# Designing a minibinder for a Chitinophagaceae winged helix-turn-helix protein

Target sequence: MRNIYEQIQELEGIPGLSKHEQFVQGIINSINAKTLGRGDLLPSVNQLIYKLGFARETIAKGYKELVERGIVQSQNRKGFYVSSDDTGQQLKVALLLYAFDTFQETFYKTFRARLGDNIHIDVFFHHNNIEIFEAIIASTKGRYGMYV

Starting binder sequence: SEPVRLLTLKEVVEEFEEVIEDGNSILVIMPDTKSDGYLVLRIKVKSMSLENIDEIIDRVIKGMERVIEVRKELEAQ

Predicted complex (target, then binder):
Amino acid sequence: MRNIYEQIQELEGIPGLSKHEQFVQGIINSINAKTLGRGDLLPSVNQLIYKLGFARETIAKGYKELVERGIVQSQNRKGFYVSSDDTGQQLKVALLLYAFDTFQETFYKTFRARLGDNIHIDVFFHHNNIEIFEAIIASTKGRYGMYV
Amino acid sequence: SEPVRLLTLKEVVEEFEEVIEDGNSILVIMPDTKSDGYLVLRIKVKSMSLENIDEIIDRVIKGMERVIEVRKELEAQ
């Protein structure tokens, strides 16, 4: 199985593909090929510079994009790691709440803070109405990967 | 901790009715890719209160991870 560096390097020379895009797509390809899995630690910025010859800013931009898309997370002590093996789509979550009140607002803010900006959250209100609850799920089929 | 179940939409709605009556449960619902059904986890908490909000959110996030893991296991079969 080709390693992560080989998968990035084999994208070299494709017309219209920047170094930043090459890096991002190579990481995505590695996850799709199961070379990288959820929870795996990714190479440091310095190792990527050394192995690939890319500018530091190029690699930092690529990691920033992967974090924004929810594919990768950063931790101050551990660097970058794979947070999702679904590289084709950001997880979209529908948060189904009773109504807009202080508890529900606090729930949303805490939930969003724990998940970060790389998970898309839309809020719906059902008011404990069974028909509204069912209609939200039925009418949004195919748009959300999860309802909470 | 309850198991992740594969339910029809009507069964999900029935589960929601129980959640309304109970008042201390949260559903995590993920569409199944192989059927028209839904993978559902019911999370029971001590109370739905601001005092417990951090614990509630932790339980929900762990439940989301569990449902995702179950779907991946089923897809690998």

The target is a winged helix-turn-helix domain-containing protein from Chitinophagaceae, possibly one domain of it. The site is a largely hydrophobic surface formed by two helices and a strand. Helix 1 of the 77-residue binder lies against target I130, F133, E134 and I137, while its helix 2 and the preceding loop cover the target stretch from F103 to L115. Between them, binder strand 2 forms a backbone hydrogen bond from I29 to target Y147.

Every structure and binding outcome described here is computed rather than measured. Each candidate is made from, and compared with, the best design so far, called the reference. Mutations always refer to the binder.

## 1. D36E

D36E leaves the predicted affinity about the same. In a binder loop, D36 forms a salt bridge with target K141, whereas the longer glutamate only grazes that lysine. This suggests that the bridge contributes little. The starting design remains the reference.

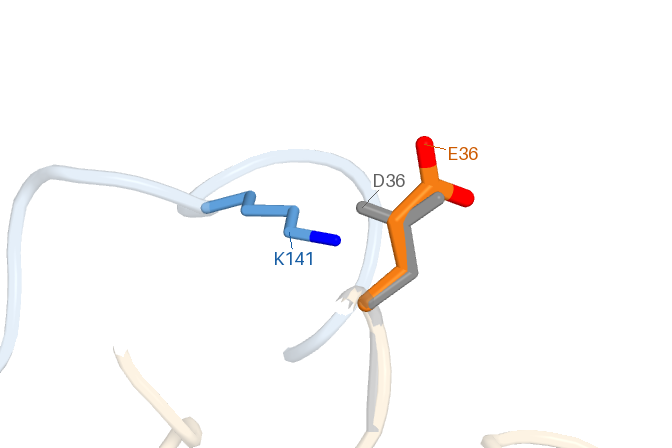
D36E beside target K141, with the old side chain in gray, the new one in orange and the target in blue. These views use one predicted model apiece and draw its polar contacts as dashes; the text goes by what most predictions agree on, which may be fewer bonds.

## 2. L27V

With L27V, the modelled interaction gets weaker. Both leucine and valine at this position in binder strand 2 make only marginal contact with target Y147 and V148, so the contacts do not explain the loss. L27 stays.

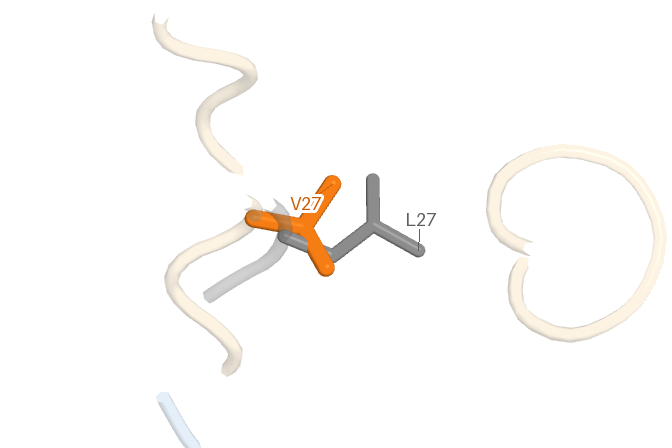
L27V, with no target residue close enough to be drawn.

## 3. F16Y+L50D

F16Y+L50D comes out behind in the prediction. In binder helix 1, Y16 keeps the phenylalanine's contacts with target H126, N128, I130 and F133, and adds a hydrogen bond to H126. In the loop before helix 2, L50 rests against target F103 and T106, which D50 scarcely reaches.

Replacing hydrophobic cover with a charge is a plausible cost, but neither mutation is tested alone. Both are dropped.

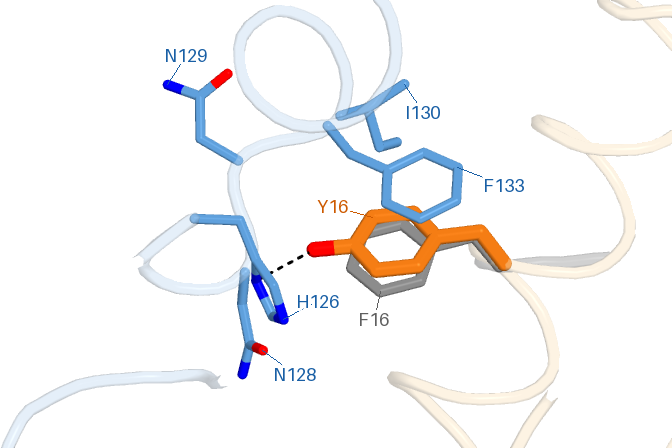
F16Y among target H126, N128, I130 and F133.

## 4. E17F+I53M

E17F+I53M makes no clear difference to predicted binding. F17 in binder helix 1 leans on target I130, just as the glutamate does. In helix 2, M53 retains the isoleucine's contacts with target F103 and F107 and extends to T106 and T110. The wider hydrophobic coverage brings no evident benefit, and the reference is unchanged.

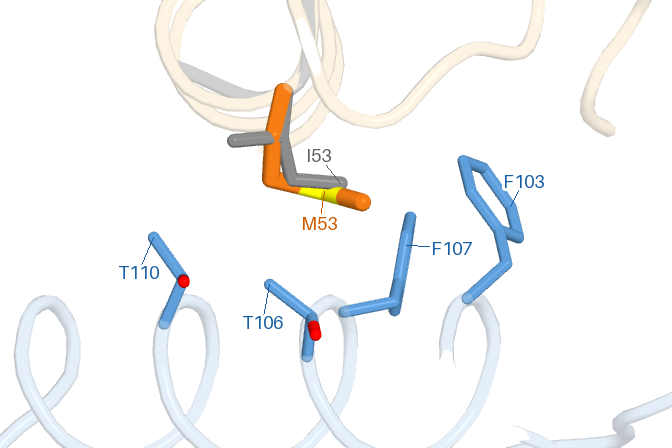
I53M against target F103, T106, F107 and T110.

## 5. F16I

F16I is expected to reduce affinity sharply. Isoleucine still meets target I130 and F133 but falls short of H126 and N128. The rest of binder helix 1 also sits differently: V12 and V13 lose target F133 and L9 loses E134, while V13 gains I130 and I20 gains F133. A short, branched side chain may seat this helix poorly. F16 is retained.

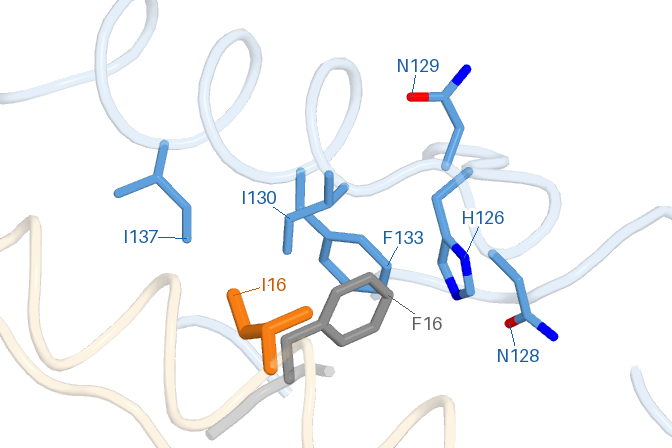
F16I near target H126, N128, I130, F133 and I137.

## 6. F16L

F16L falls far behind the reference in the prediction. Like isoleucine, leucine touches only target I130 and F133. Binder V12 and V13 again come away from F133, and this time L9 loses target I137. Moving the branch point does not help, which suggests that hydrophobicity alone is not enough at position 16. The mutation is discarded.

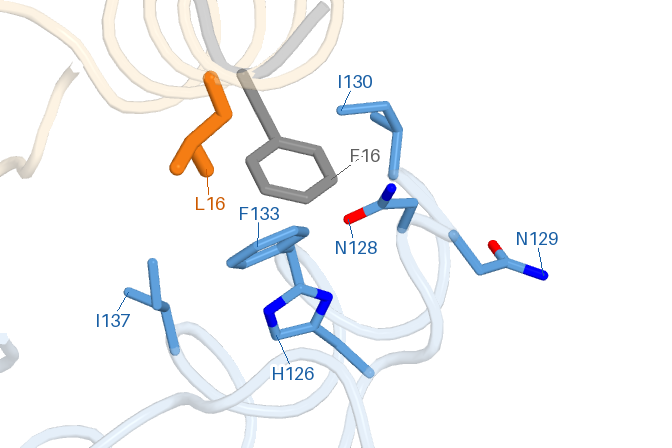
F16L near target H126, N128, I130, F133 and I137.

## 7. E17F+L50F

For E17F+L50F, the modelled interaction is about as strong as before. F17 again keeps the existing contact with target I130. F50 covers target F103 and T106 as leucine does and also reaches T102, while binder I53 gains T106 and I56 loses F107. In this pairing, a larger hydrophobic residue at position 50 seems tolerated but unrewarded. Neither mutation is kept.

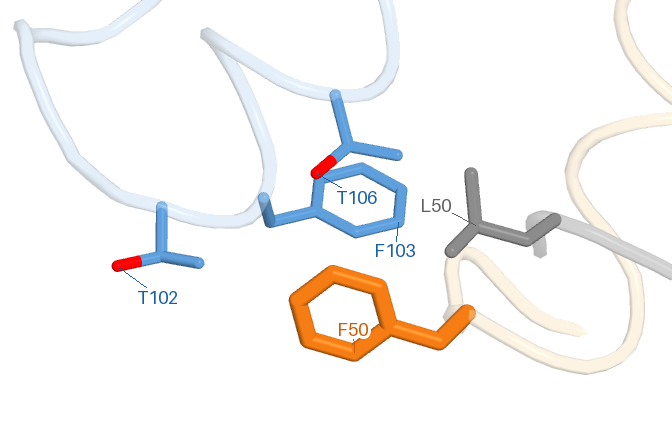
L50F beside target T102, F103 and T106.

## 8. K72R

K72R has no appreciable effect on predicted affinity. Position 72 lies late in binder helix 2, where neither lysine nor arginine makes a lasting contact with the target. Elsewhere, binder D36 gains a backbone hydrogen bond to target K141, with no apparent benefit. The reference keeps K72.

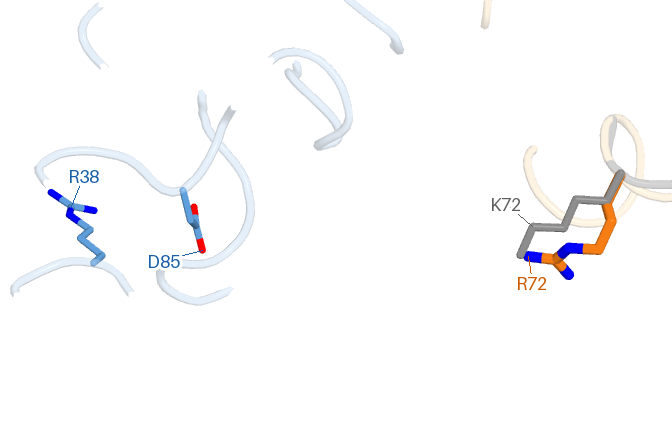
K72R with target R38 and D85 nearby.

## 9. P31F

P31F weakens the modelled interaction. In binder strand 2, proline nestles against target G145 and Y147, but phenylalanine contacts K141 instead. Binder M30 also loses target M146, V13 loses F133 and I56 loses F107. The large ring probably cannot occupy the space that proline fills beside the paired strands. P31 stays.

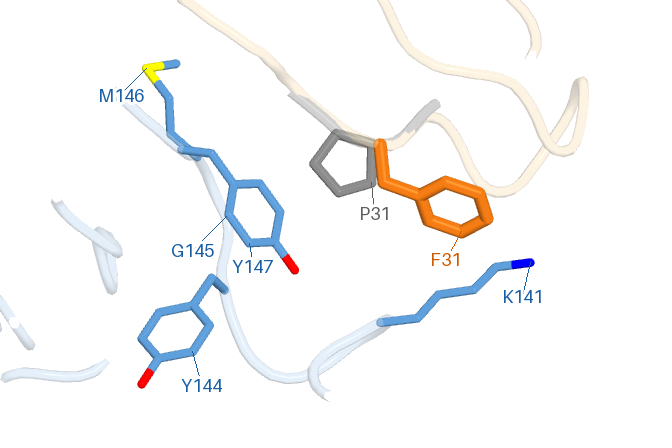
P31F among target K141, Y144, G145, M146 and Y147.

## 10. K72N

K72N comes out level with the reference in the prediction. Asparagine, like lysine, has no persistent partner on the target, so a positive charge here appears dispensable. Binder D36 trades its salt bridge with target K141 for a backbone hydrogen bond, another hint that the bridge matters little. The candidate is not adopted.

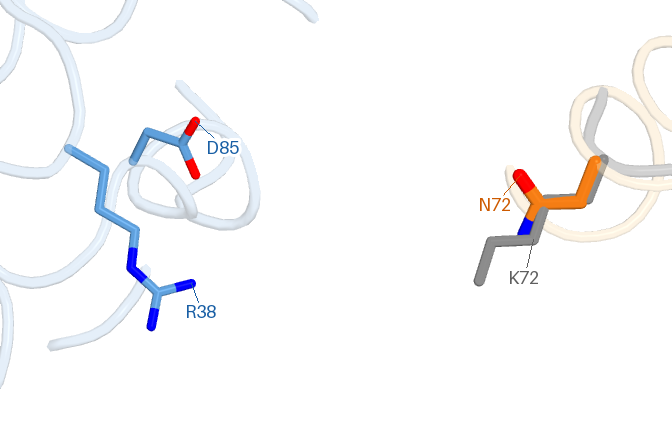
K72N with target R38 and D85 nearby.

## 11. I26V+P31A

With I26V+P31A, the modelled interaction gets much weaker. Both mutations shrink side chains in binder strand 2. V26 gives up the isoleucine's light contact with target F107 and V148. A31 only brushes target G145 and M146, losing the proline's fit against Y147.

Contacts shift along the strand, with binder L27 gaining target F107 and I29 replacing V28 against M146. Together with P31F, this suggests that proline helps position the strand, although I26V may share the cost. Both mutations are dropped.

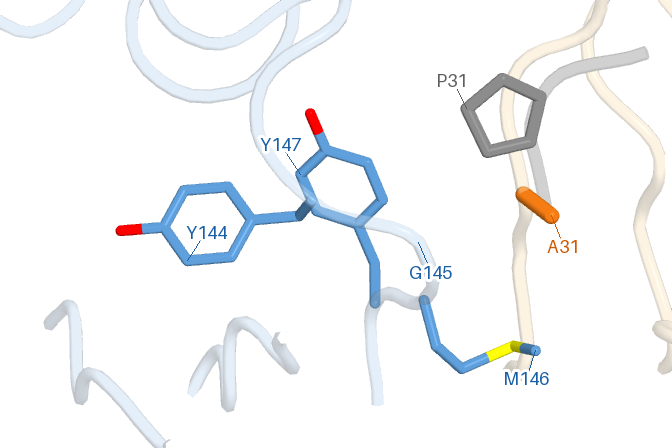
P31A beside target Y144, G145, M146 and Y147.

## 12. F16R

F16R is expected to enhance affinity. Arginine preserves the contacts with target I130 and F133 and forms hydrogen bonds to H126 and N128, which phenylalanine merely touches. Binder V13 switches from target F133 to I130, and I26 settles against F107.

Position 16 faces a boundary between a hydrophobic helix surface and a polar loop. A long, flexible chain with a polar tip plausibly suits that boundary better than isoleucine or leucine does. This candidate becomes the reference.

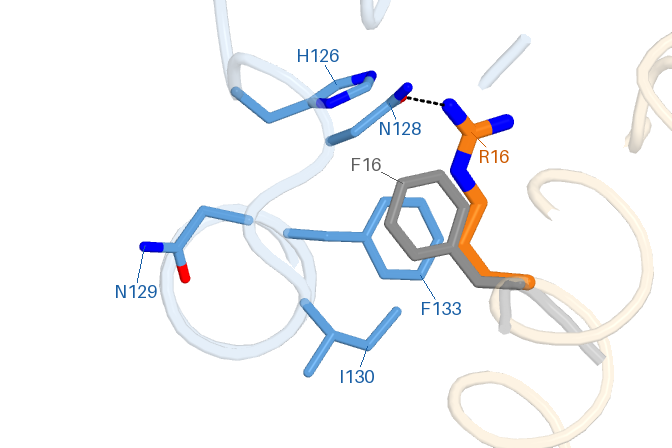
F16R among target H126, N128, I130 and F133.

## 13. D36E

On the R16 background, D36E leaves predicted binding essentially unchanged. Here binder D36 has a backbone hydrogen bond to target K141, and E36 forms a salt bridge instead, while P31 loses contact with target G145. Gaining this bridge seems to matter as little as losing it does in candidate 1. D36 is retained.

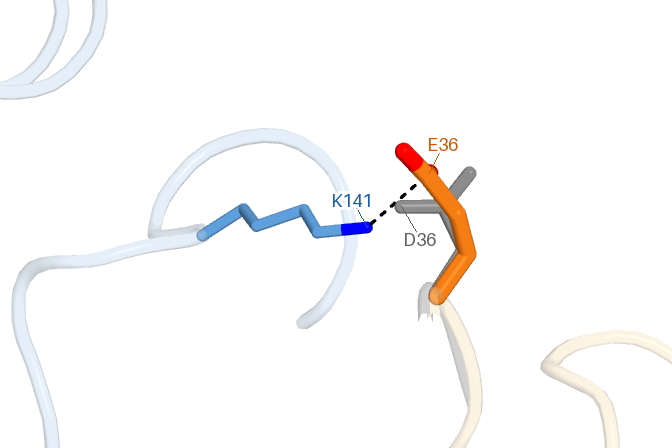
D36E beside target K141 in the design carrying R16.

## 14. V13N+I57Y

V13N+I57Y comes out far behind in the prediction. In binder helix 1, N13 keeps the valine's contacts with target I130 and E134 and adds a hydrogen bond to E134. In helix 2, Y57 still meets target T110, F111 and R114 but loses the isoleucine's contact with F107, as does binder I26.

The tyrosine may be too bulky, or the asparagine too polar beside I130, and the pair cannot separate these explanations. Neither is carried forward.

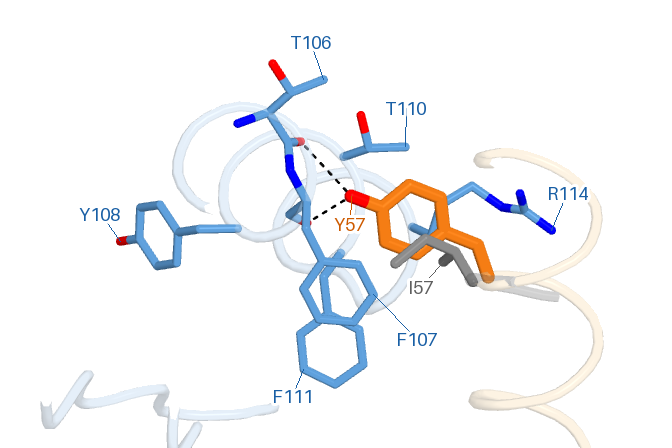
I57Y near target T106, F107, T110, F111 and R114.

## 15. V12F

V12F is expected to reduce affinity. Valine in binder helix 1 contacts target F133, and phenylalanine reaches I137 as well. However, binder R16 loses its hydrogen bond to target N128, L9 loses E134 and I26 loses F107. The added bulk may nudge the helix out of place. V12 stays.

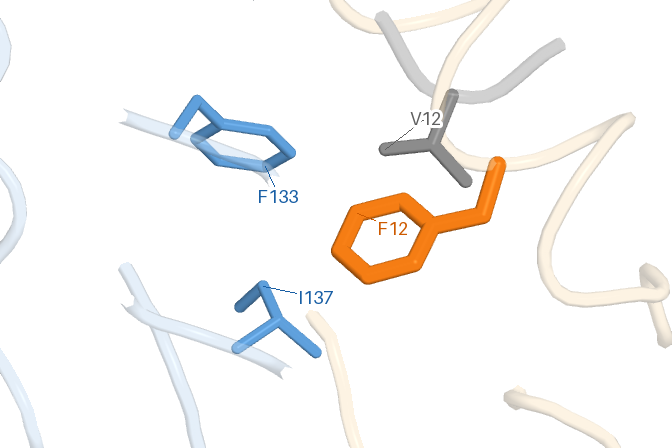
V12F against target F133 and I137.

## 16. D58E+I68R

D58E+I68R neither strengthens nor weakens the modelled interaction noticeably. Both positions lie in binder helix 2. E58 gives up the aspartate's salt bridge with target R114 for a glancing contact. R68 exchanges the isoleucine's close fit against target M146 for light contacts with D86, G88, L91 and M146. Neither original interaction appears essential, but the reference keeps both residues.

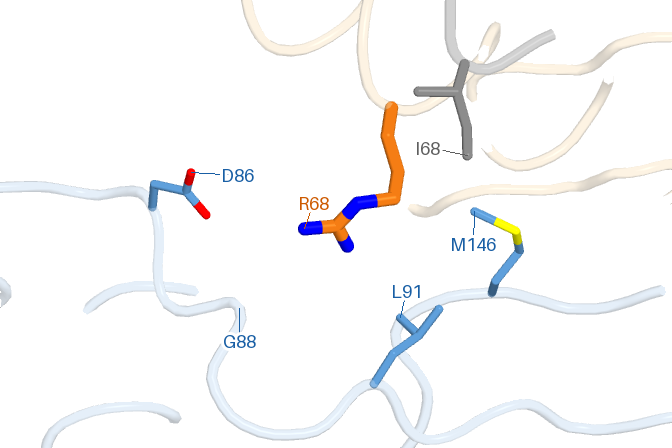
I68R near target D86, G88, L91 and M146.

## 17. R16K+V28A

R16K+V28A comes out ahead in the prediction. In binder helix 1, K16 retains only the contact with target F133, losing I130 and the hydrogen bonds to H126 and N128. In strand 2, A28 just skims target M146 and Y147, whereas valine sits firmly against M146. Binder I56 gains target F103, and M64 loses L115.

These contacts do not explain the gain, and neither mutation can be credited alone. The arginine's hydrogen bonds are evidently not required in this combination, though lysine shares its long chain and positive tip. This candidate becomes the reference.

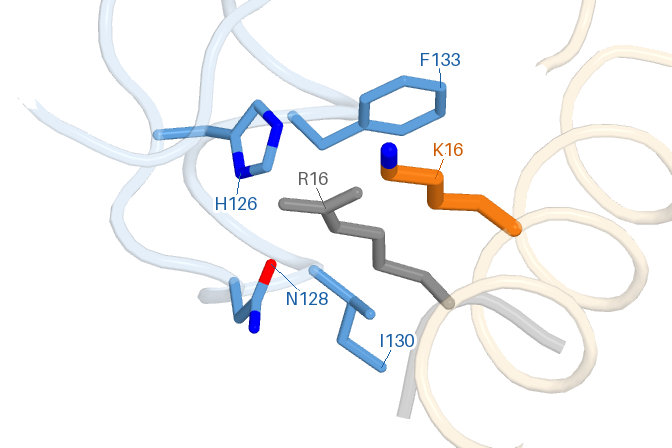
R16K near target H126, N128, I130 and F133.

## 18. V19A

Predicted affinity holds steady with V19A. Neither valine nor alanine at this position in binder helix 1 makes sustained contact with the target, which fits the neutral result. The reference keeps V19.

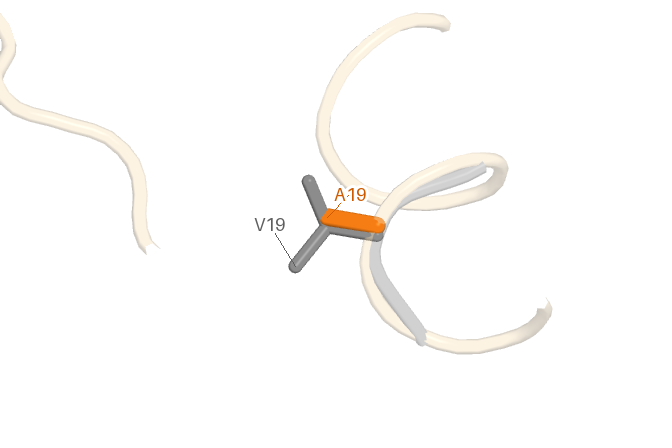
V19A, with no target residue close enough to be drawn.

## The final design

Candidate 17 is the best overall, differing from the start by F16K+V28A. It comes out far ahead of the starting design in the prediction, and its interface is modelled with confidence.

Final binder sequence: SEPVRLLTLKEVVEEKEEVIEDGNSILAIMPDTKSDGYLVLRIKVKSMSLENIDEIIDRVIKGMERVIEVRKELEAQ

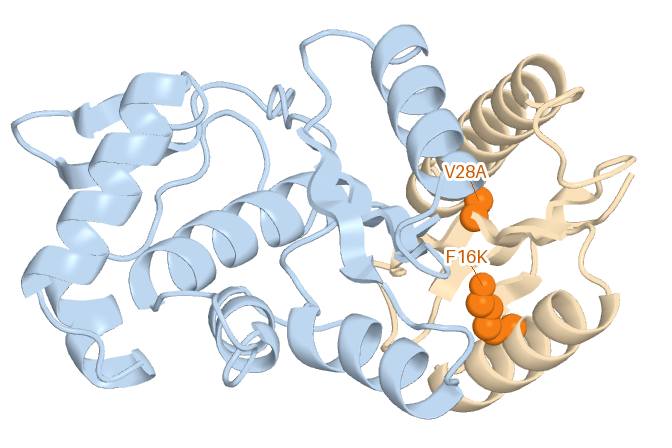
The final complex, with the target in pale blue, the binder in pale orange and the side chains that differ from the start as orange spheres.

## What the target wants from a binder

The predicted interface rests on hydrophobic contacts on either side of a strand pairing. Binder L9, V12, V13 and Y38 cover the target helix bearing I130, F133 and I137. Binder M48, L50, I53, I56, I57, V60, I61 and M64 cover the stretch from target F103 to L115. In the middle, binder I29 hydrogen-bonds to the backbone of target Y147, with M30 against M146 and P31 against G145 and Y147. Several of these positions are never varied, so their role is inferred from the models alone.

At binder position 16, the predictions favor a long, positively charged side chain: arginine, or lysine together with A28. They strongly disfavor isoleucine and leucine there. They also favor keeping P31, L27 and the compact V12, and avoiding phenylalanine at 12 or 31. More tentatively, because the evidence comes from paired mutations, they favor a hydrophobic residue at 50 and keeping V13, I26 and I57.

The mutations tried at binder positions 17, 19, 36, 53, 58, 68 and 72, some only in pairs, make little predicted difference. An extra hydrogen bond, salt bridge or aromatic contact is not reliably rewarded, and the predictions favor preserving the fit of the helices and strand over adding contacts for their own sake.